The target is a SnoaL-like domain-containing protein from Mycobacteriales, possibly a single domain of it.

Target sequence: MNATTTVAALLDAENVRDLRAMEQLLDPAVTFEMPFAPGGDMSVTGRDQLLALLSDSLDAENGTFVDWRLDVSALYETSTPGVVFAEYAAEAVTRFGMTYRQAYVARFSVRGGSVTWWREWFNPEPLAAVMSETA

Starting nanobody, numbered sequentially along the chain rather than by an antibody scheme: QVQLQESGGGLVQPGGSLRLSCIASGRTISNYNMGWFRQVPGKERTFVSGINRNGDFTYYVNSVKGRFTISRDRAKNTVYLQMNSLKPEDTAVYYCAALFSLFIPAYWGQGTQVTVSS

A model of the two together, with the target as the first chain:
Amino acid sequence: MNATTTVAALLDAENVRDLRAMEQLLDPAVTFEMPFAPGGDMSVTGRDQLLALLSDSLDAENGTFVDWRLDVSALYETSTPGVVFAEYAAEAVTRFGMTYRQAYVARFSVRGGSVTWWREWFNPEPLAAVMSETA
Amino acid sequence: QVQLQESGGGLVQPGGSLRLSCIASGRTISNYNMGWFRQVPGKERTFVSGINRNGDFTYYVNSVKGRFTISRDRAKNTVYLQMNSLKPEDTAVYYCAALFSLFIPAYWGQGTQVTVSS
């Protein structure tokens, strides 16, 4: 119940690139995982480190994506209290002018109105393509 | 324009260490996030490690965590990758990159070969 509201708020904050709102919804010791990141699975532990990664990508003034949208299509409660799954998609353009389209399934753990664990599964090929389009 | 030149690659036995250096010229890299990528023949370059422009935050793929350390020296306009406990799976051409974002390169170096073989 509180878990789905917390996740919805976090994803809405991401959609509008409100990193201060995201900070308020992330546990100080949050773990963020990308099992299918290009180059292999990757994880980031700690809210400050995760926000630095998100800022590098999404900050309106200095981030890589100049046109970012996130469309949440589903939120699923689970039989495990505090665990929520979500389906969402990003559509974005980089500062370099490249289009990025991505679809995600993510697992969230929520405690006390804060996300403690965020695991994001996505197809690595759209991200790898952006990485290979330089020069 | 930024020109990046890697050095420090070579042949090493499993369990060995190498230190890669990446020196920038033409323009300072102090305002860029920096990264190391690697490429095995027939595959695309993939992310290994990144460091933000301040040097406050470092990022690694899990397969190299605890073995590799990225660092930077702003005064020398140089980025390093210390590689310890090397494995045959680490064999690749390693590229330094100046980054628009952690995963989005703007400028590439020429690459340096690292070979780990028994």
């Amino acid at each position: 119940m509180n878990a789905t509201t917390t996740v919805a708020a976090l994803l809405d904050a991401e959609n509008v690139r409100d990193l201060r709102a995201m900070e308020q919804l992330l546990d100080p010791a949050v773990t963020f995982e990308m099992p299918f990141a290009p180059g292999g699975d990757m994880s980031v532990t700690g809210r400050d480190q995760l926000l630095a990664l998100l800022s590098d990508s999404l900050d309106a003034e200095n981030g890589t994506f100049v046109d970012w949208r996130l469309d949440v299509s589903a939120l699923y409660e689970t039989s495990t209290p505090g665990v929520v799954f979500a389906e969402y998609a990003a559509e974005a353009v980089t500062r370099f002018g490249m289009t990025y389209r991505q679809a995600y399934v993510a697992r969230f753990s929520v405690r006390g109105g804060s996300v403690t664990w965020w695991r994001e599964w996505f197809n690595p090929e759209p991200l790898a393509a952006v990485m290979s389009e330089t020069a | 324009q930024v020109q990046l030149q890697e050095s420090g690659g070579g042949l090493v036995q499993p369990g060995g260490s190498l230190r890669l250096s990446c020196i920038a010229s033409g323009r300072t890299i102090s305002n860029y996030n920096m990264g190391w990528f690697r490429q095995v023949p027939g595959k695309e370059r993939t992310f290994v490690s990144g460091i933000n422009r301040n040097g406050d935050f470092t990022y690694y793929v899990n397969s190299v965590k605890g073995r590799f350390t990225i660092s930077r020296d702003r005064a020398k306009n140089t980025v390093y990758l210390q590689m310890n406990s090397l494995k045959p799976e680490d064999t690749a051409v390693y590229y330094c990159a100046a980054l628009f974002s952690l995963f989005i390169p703007a400028y590439w170096g020429q690459g340096t070969q690292v070979t780990v073989s028994s």

All structures and binding outcomes here are computational predictions, and none has been measured.

## Design 1: F103Y

With F103Y in CDR3, the nanobody ranks far worse than its parent, the starting sequence. F103 rests against the target's helical residues L127 and M131, while the tyrosine variant cannot be placed with confidence. The only addition is a hydroxyl, which may be costly to bury against these nonpolar side chains. The parent stays.

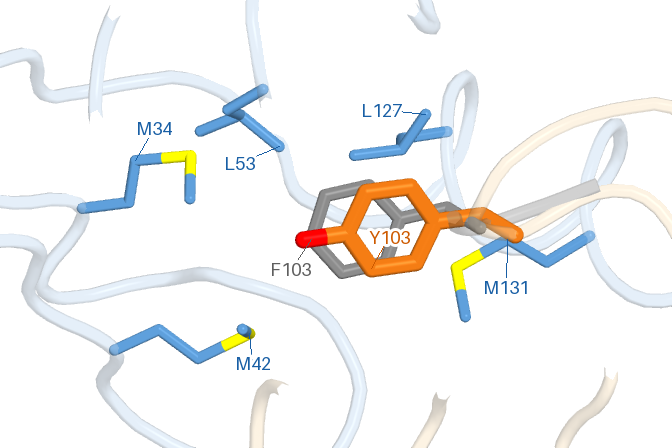
F103Y near target M34, M42, L53, L127 and M131, with the old side chain gray, the new one orange and target residues blue. The close-ups each come from a single predicted structure, whose polar contacts are dashed; the text follows the consensus of the predictions, so the two can differ.

## Design 2: L102G

L102G, also in CDR3, makes binding far less likely by the model. The leucine touches target L53, and its backbone hydrogen-bonds to target D56. Glycine removes the side chain and adds flexibility, which may unsettle the loop in this parent, and no reliable binding mode is found. The change is dropped.

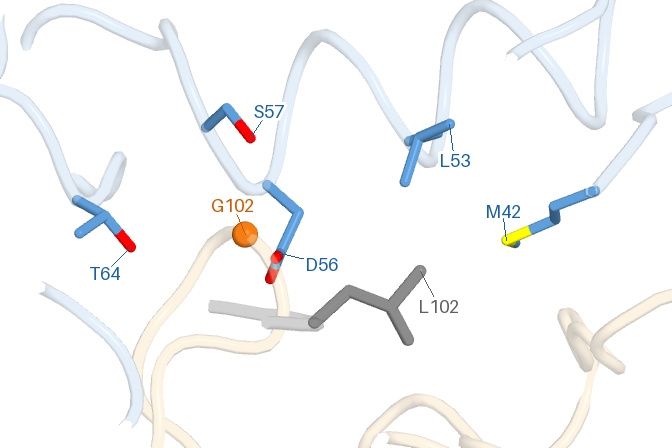
L102G overlaid on the parent's pose, with target L53, D56, S57 and T64.

## Design 3: F100R/F103Y

The modelled interface deteriorates sharply with F100R/F103Y. The parent's CDR3 sets F100 against target F96 and F103 against target L127 and M131, whereas the variant's placement is uncertain. Since F103Y does comparable damage alone, this says little about the arginine. Neither change is kept.

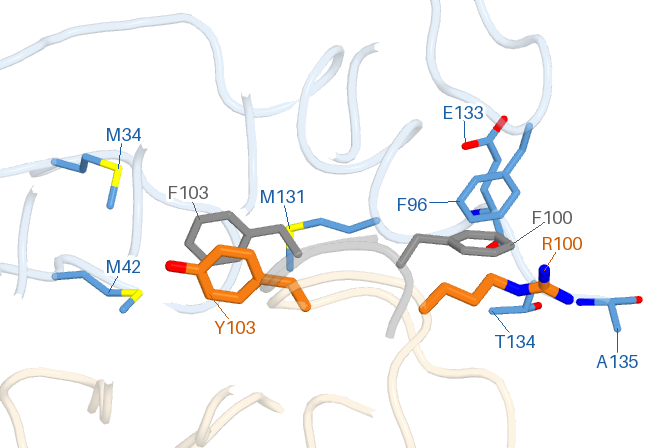
F100R/F103Y with target M42, F96, M131 and E133.

## Design 4: N54K/I104L

N54K/I104L ranks better than the parent. Position 54 in CDR2 has no persistent target contact as either residue. In CDR3, I104 lies against target T64 and V130, while L104 keeps T64 and trades V130 for the target's loop residues R95 and F96. Leucine branches farther from the backbone and may reach that loop more easily, although neither change is tested alone. This design becomes the parent.

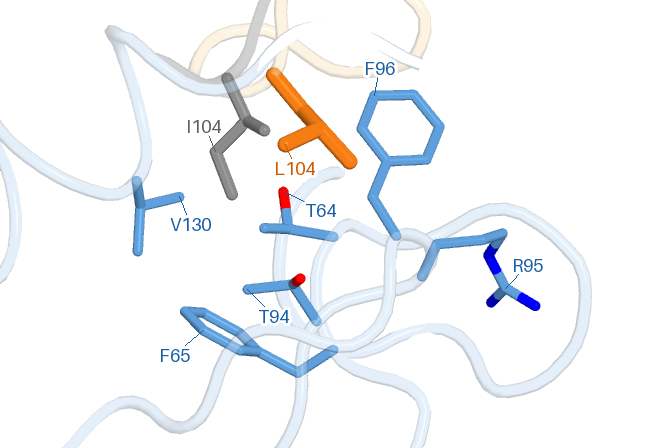
I104L among target T64, R95, F96 and V130.

## Design 5: L102G

On the new parent, L102G again ranks far worse. Here the leucine's only steady contact is its backbone hydrogen bond to target D56, yet the glycine variant has no dependable pose. Lost side-chain packing explains little, so an effect on the shape of CDR3 is plausible. The parent is retained.

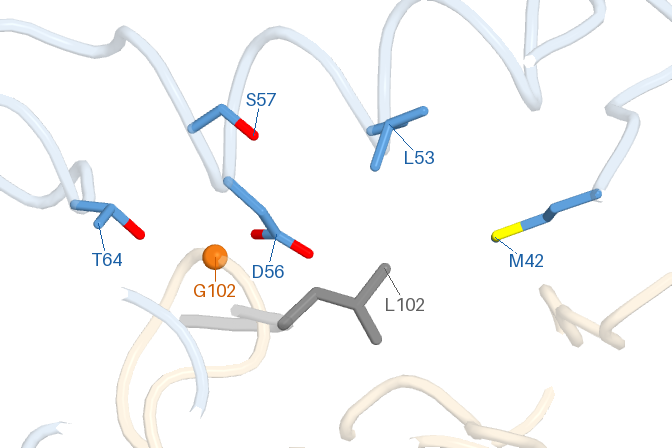
L102G with target L53, D56, S57 and T64.

## Design 6: F100R/L102G

With F100R/L102G, the modelled interface improves. F100 gives up its contact with target R95, and R100 makes no lasting contact in its place. Position 102 exchanges its hydrogen bond to target D56 for a backbone-to-backbone bond with target N62. Binder S101 leaves target D56 and now holds target T64 through its backbone instead of its side chain, while framework V61 regains contact with target G39.

This design differs from design 5 only by F100R, so the arginine makes the glycine acceptable. Together they may let CDR3 settle into a shape that pairs with the target's loop backbone. Both changes are carried forward.

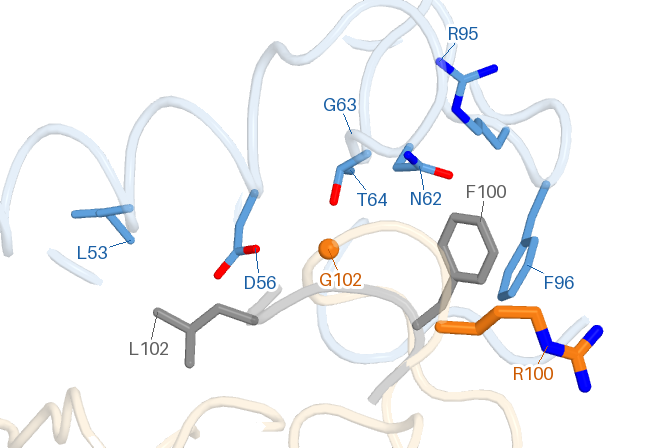
F100R/L102G with target D56, N62, T64, R95 and F96.

## Design 7: S101K/F103R

By the model, S101K/F103R is far less likely to bind. In the parent, S101 bonds to target T64 through its backbone and touches target R95. F103 now sits among target D56, S57, T64, F65, L127, V130 and M131, with its own backbone bond to T64. The variant has no trustworthy pose. Arginine would put a charge into a partly hydrophobic pocket, and lysine could be repelled by target R95, but their effects cannot be separated. The parent stands.

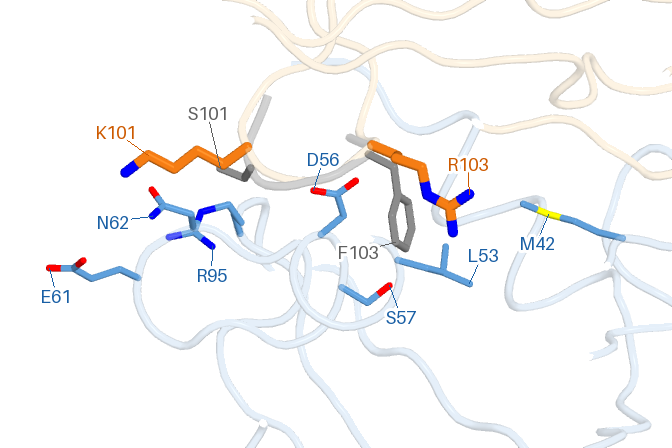
S101K/F103R with target D56, S57, N62 and R95.

## Design 8: S101H

S101H improves the modelled interface. Like serine, histidine makes backbone hydrogen bonds with target T64 and lies against target R95. Its flat, usually neutral ring might cover the arginine better, but the unchanged contacts do not explain the gain. H101 joins the parent.

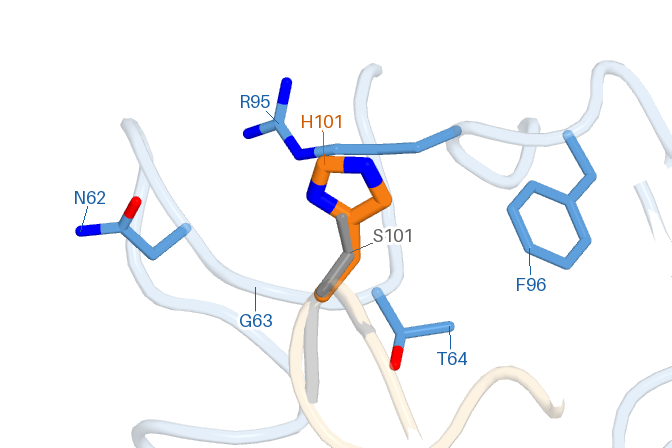
S101H beside target N62, T64, R95 and F96.

## Design 9: G102D

G102D ranks far worse. The glycine only grazes target D56, N62 and T64, and with aspartate the complex is no longer predicted with confidence. The loop in this parent may need glycine's small size or backbone freedom, and a carboxylate near target D56 could add repulsion. Glycine stays.

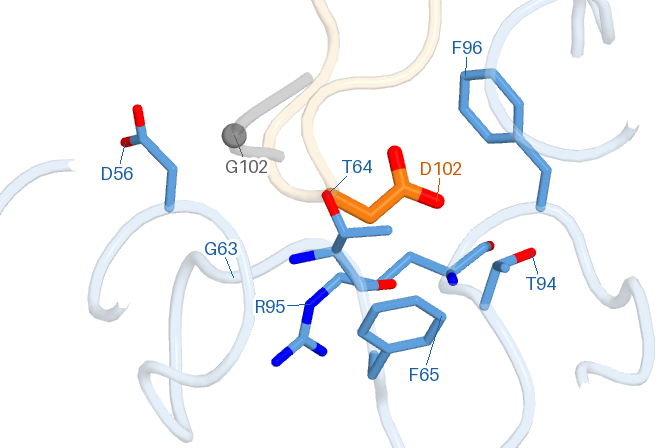
G102D overlaid on the parent's pose, with target D56, G63, T64 and F65.

## Design 10: T58L/Y59F

T58L/Y59F, in CDR2, ranks about level with the parent. L58 preserves the backbone hydrogen bond to target Q49, which needs no particular side chain. F59 still lies against target M42, V44, Q49 and L53 but loses the tyrosine's hydrogen bonds to the backbone of Q49 and L53. Binder V61 also slips away from target G39. The ring appears to matter more than its hydroxyl. With no gain, the pair is not adopted.

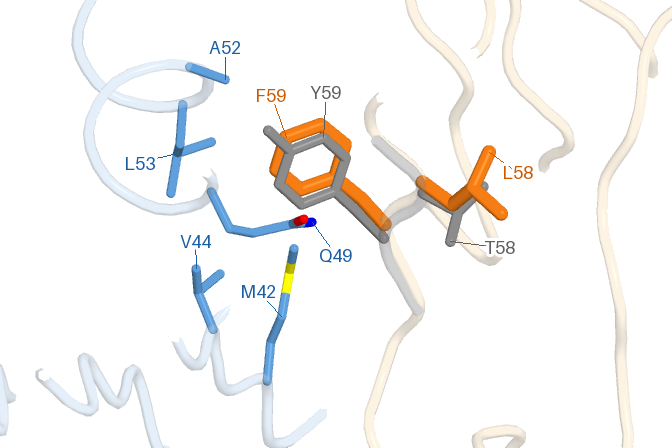
T58L/Y59F with target M42, V44, Q49 and L53.

## Design 11: G102R/F103Y

Binding becomes far less likely, by the model, with G102R/F103Y. The parent's G102 passes close to target D56, and F103 nestles among target S57, T64, F65, L127 and M131. The variant cannot be placed reliably, so there is no evidence of a salt bridge to D56. Tyrosine was harmful alone in design 1, leaving the arginine's share unknown. Both are discarded.

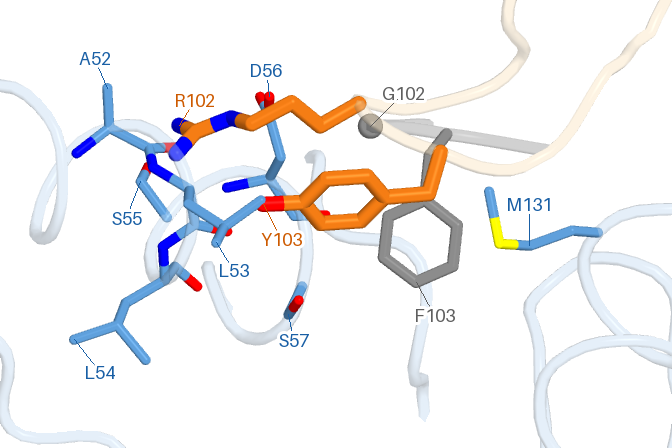
G102R/F103Y overlaid on the parent's pose, with target L53, D56, S57 and M131.

## Design 12: G102N/L104Y

G102N/L104Y brings a large deterioration in the modelled interface, whose pose becomes uncertain. Asparagine adds a side chain where glycine skims target D56, N62 and T64. Tyrosine adds a rigid ring where leucine fits against target T64, T94, R95 and F96. Either could crowd the CDR3 contact, and the parent is unchanged.

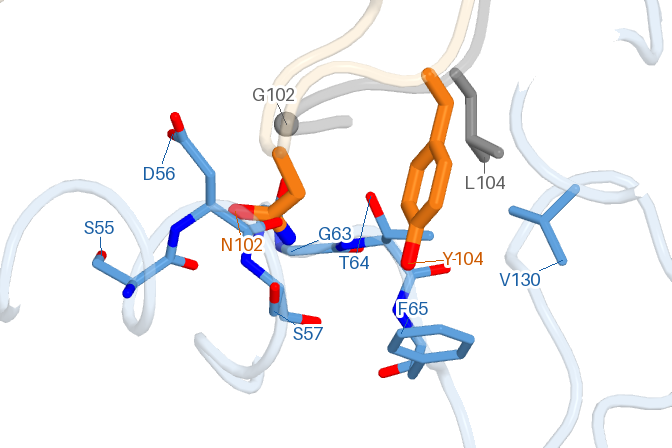
G102N/L104Y overlaid on the parent's pose, with target D56, N62, T64 and F65.

## Design 13: G102L/F103Y

G102L/F103Y ranks far below the parent. It restores the original leucine near target D56 and again adds a hydroxyl to the ring lying against target F65, L127 and M131. No convincing pose results. Leucine was compatible with earlier parents, and the tyrosine may be enough to account for the drop. Neither is taken forward.

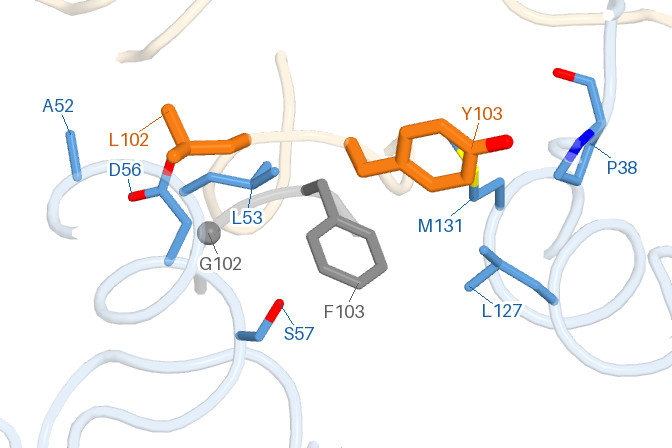
G102L/F103Y overlaid on the parent's pose, with target L53, D56, L127 and M131.

## Design 14: P105N

The model finds P105N far less likely to bind. This CDR3 proline rests against target M131 and E133, while the asparagine variant has no well-defined placement. Proline offers a nonpolar surface and restrains the backbone, and losing either property could explain the result. P105 is kept.

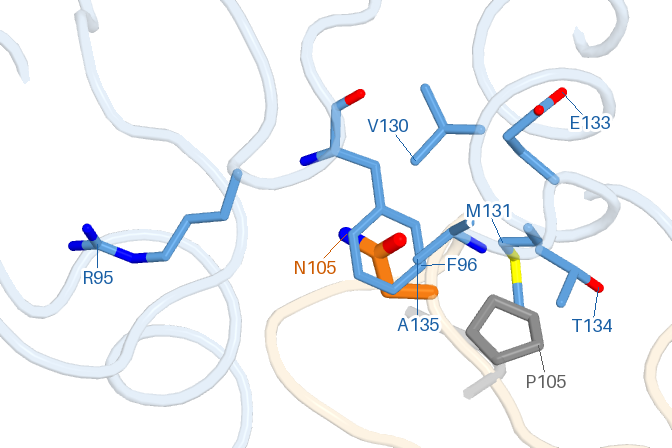
P105N overlaid on the parent's pose, with target V130, M131, E133 and T134.

## Design 15: Y59F/F103I

Y59F/F103I leaves the ranking essentially unchanged. F59 again loses the hydroxyl's hydrogen bonds but keeps its packing, now extending to target A52. I103 retains the backbone bond to target T64 and touches T64 and V130, giving up target S57, F65, L127 and M131. Set beside the tyrosine and arginine variants, this suggests that nonpolar character matters more at 103 than an aromatic ring. The parent remains.

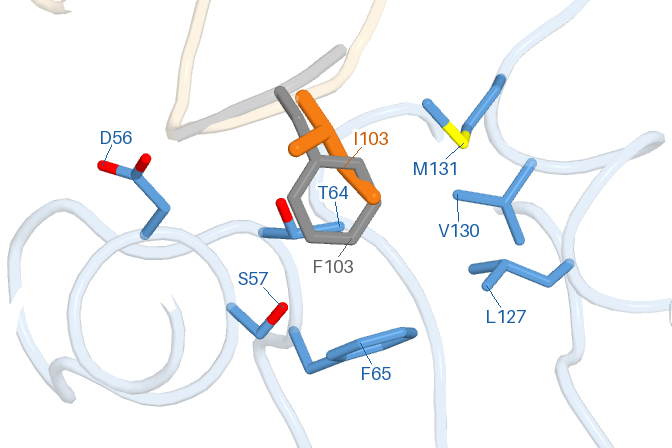
F103I among target T64, F65, L127, V130 and M131.

## Design 16: A106V

A106V, in CDR3, ranks worse. Alanine just brushes target F96 and T134, whereas valine presses against F96. The added contact does not explain the decline, though a branched side chain might strain the neighbouring loop. Alanine is retained.

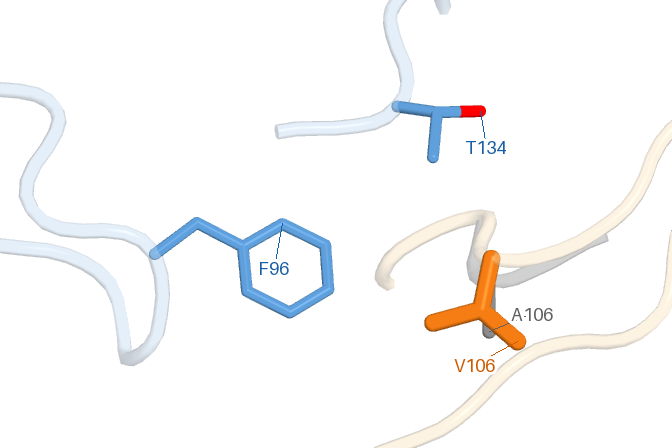
A106V beside target F96 and T134.

## Design 17: N33H/F103N

With N33H/F103N, the modelled interface deteriorates greatly. In the parent, N33 of CDR1 hydrogen-bonds to target D56, and F103 fills the pocket by target F65, L127 and M131. The variant's binding mode is unresolved. A polar amide at 103 fits the pattern of poorly tolerated substitutions there, but histidine could also disturb the bond to D56. Neither change survives.

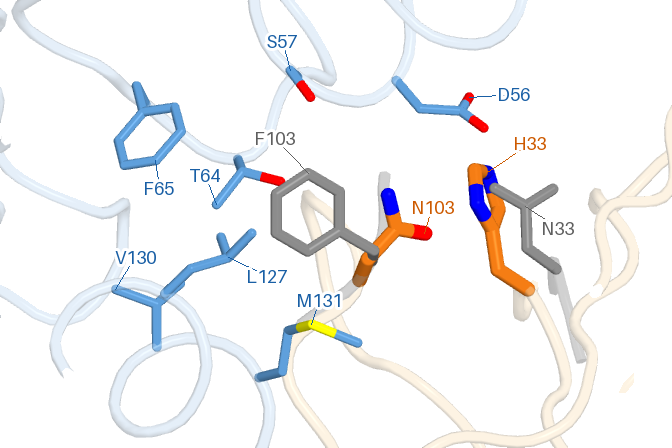
N33H/F103N with target D56, T64, F65, L127 and M131.

## Design 18: F57T/Y59T

F57T/Y59T ranks far worse than the parent. In CDR2, F57 covers the target's helical residues D48, Q49 and A52, while Y59 spans target M42, V44, Q49 and L53. With threonines, the model settles on no credible pose. Since F59 is tolerated, lost ring surface is a likelier cause than lost hydrogen bonds, though the two positions are not separated. Both rings stay.

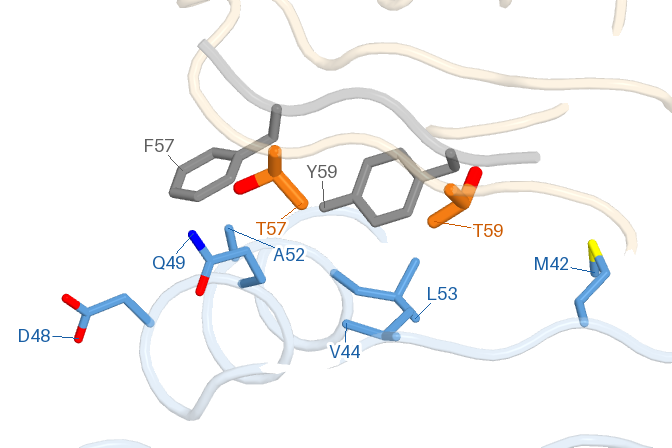
F57T/Y59T with target M42, V44, D48, Q49, A52 and L53.

## What the predictions favor

The best is design 8, which carries N54K/F100R/S101H/G102/L104 in place of the starting residues, the last two from L102G and I104L. It ranks far better than the start, and its interface is predicted with confidence.

Final sequence: QVQLQESGGGLVQPGGSLRLSCIASGRTISNYNMGWFRQVPGKERTFVSGINRKGDFTYYVNSVKGRFTISRDRAKNTVYLQMNSLKPEDTAVYYCAALRHGFLPAYWGQGTQVTVSS

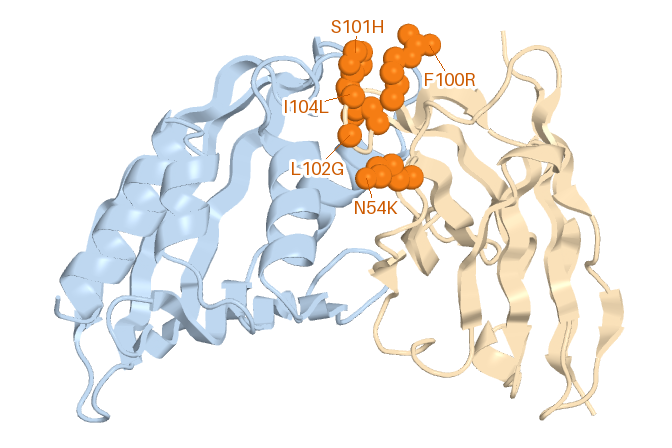
The final complex, with the target pale blue, the binder pale orange and side chains that differ from the start as orange spheres.

The predictions favor a CDR3 that pairs its backbone with target T64 through positions 101 and 103. Position 103 wants a nonpolar side chain near target F65, L127, V130 and M131, either phenylalanine or apparently isoleucine. Histidine at 101 and leucine at 104 suit the target loop around R95 and F96, with proline at 105 against target M131 and a small alanine at 106. Glycine at 102 is favored only together with arginine at 100.

In CDR2, the model favors aromatic rings at 57 and 59 over the target surface from M42 to L53, and the hydroxyl at 59 seems dispensable. Binder N33 bonds to target D56. Framework F37 and F47 meet target M131, binder N62 and K65 bond to target S43, and binder W108 bonds to target T134, although these framework positions were never varied.

The predictions argue against polar or charged groups at 103, even a tyrosine hydroxyl, and against replacing G102 once R100 is present. Asparagine at 105, valine at 106 and removing both CDR2 rings are also disfavored.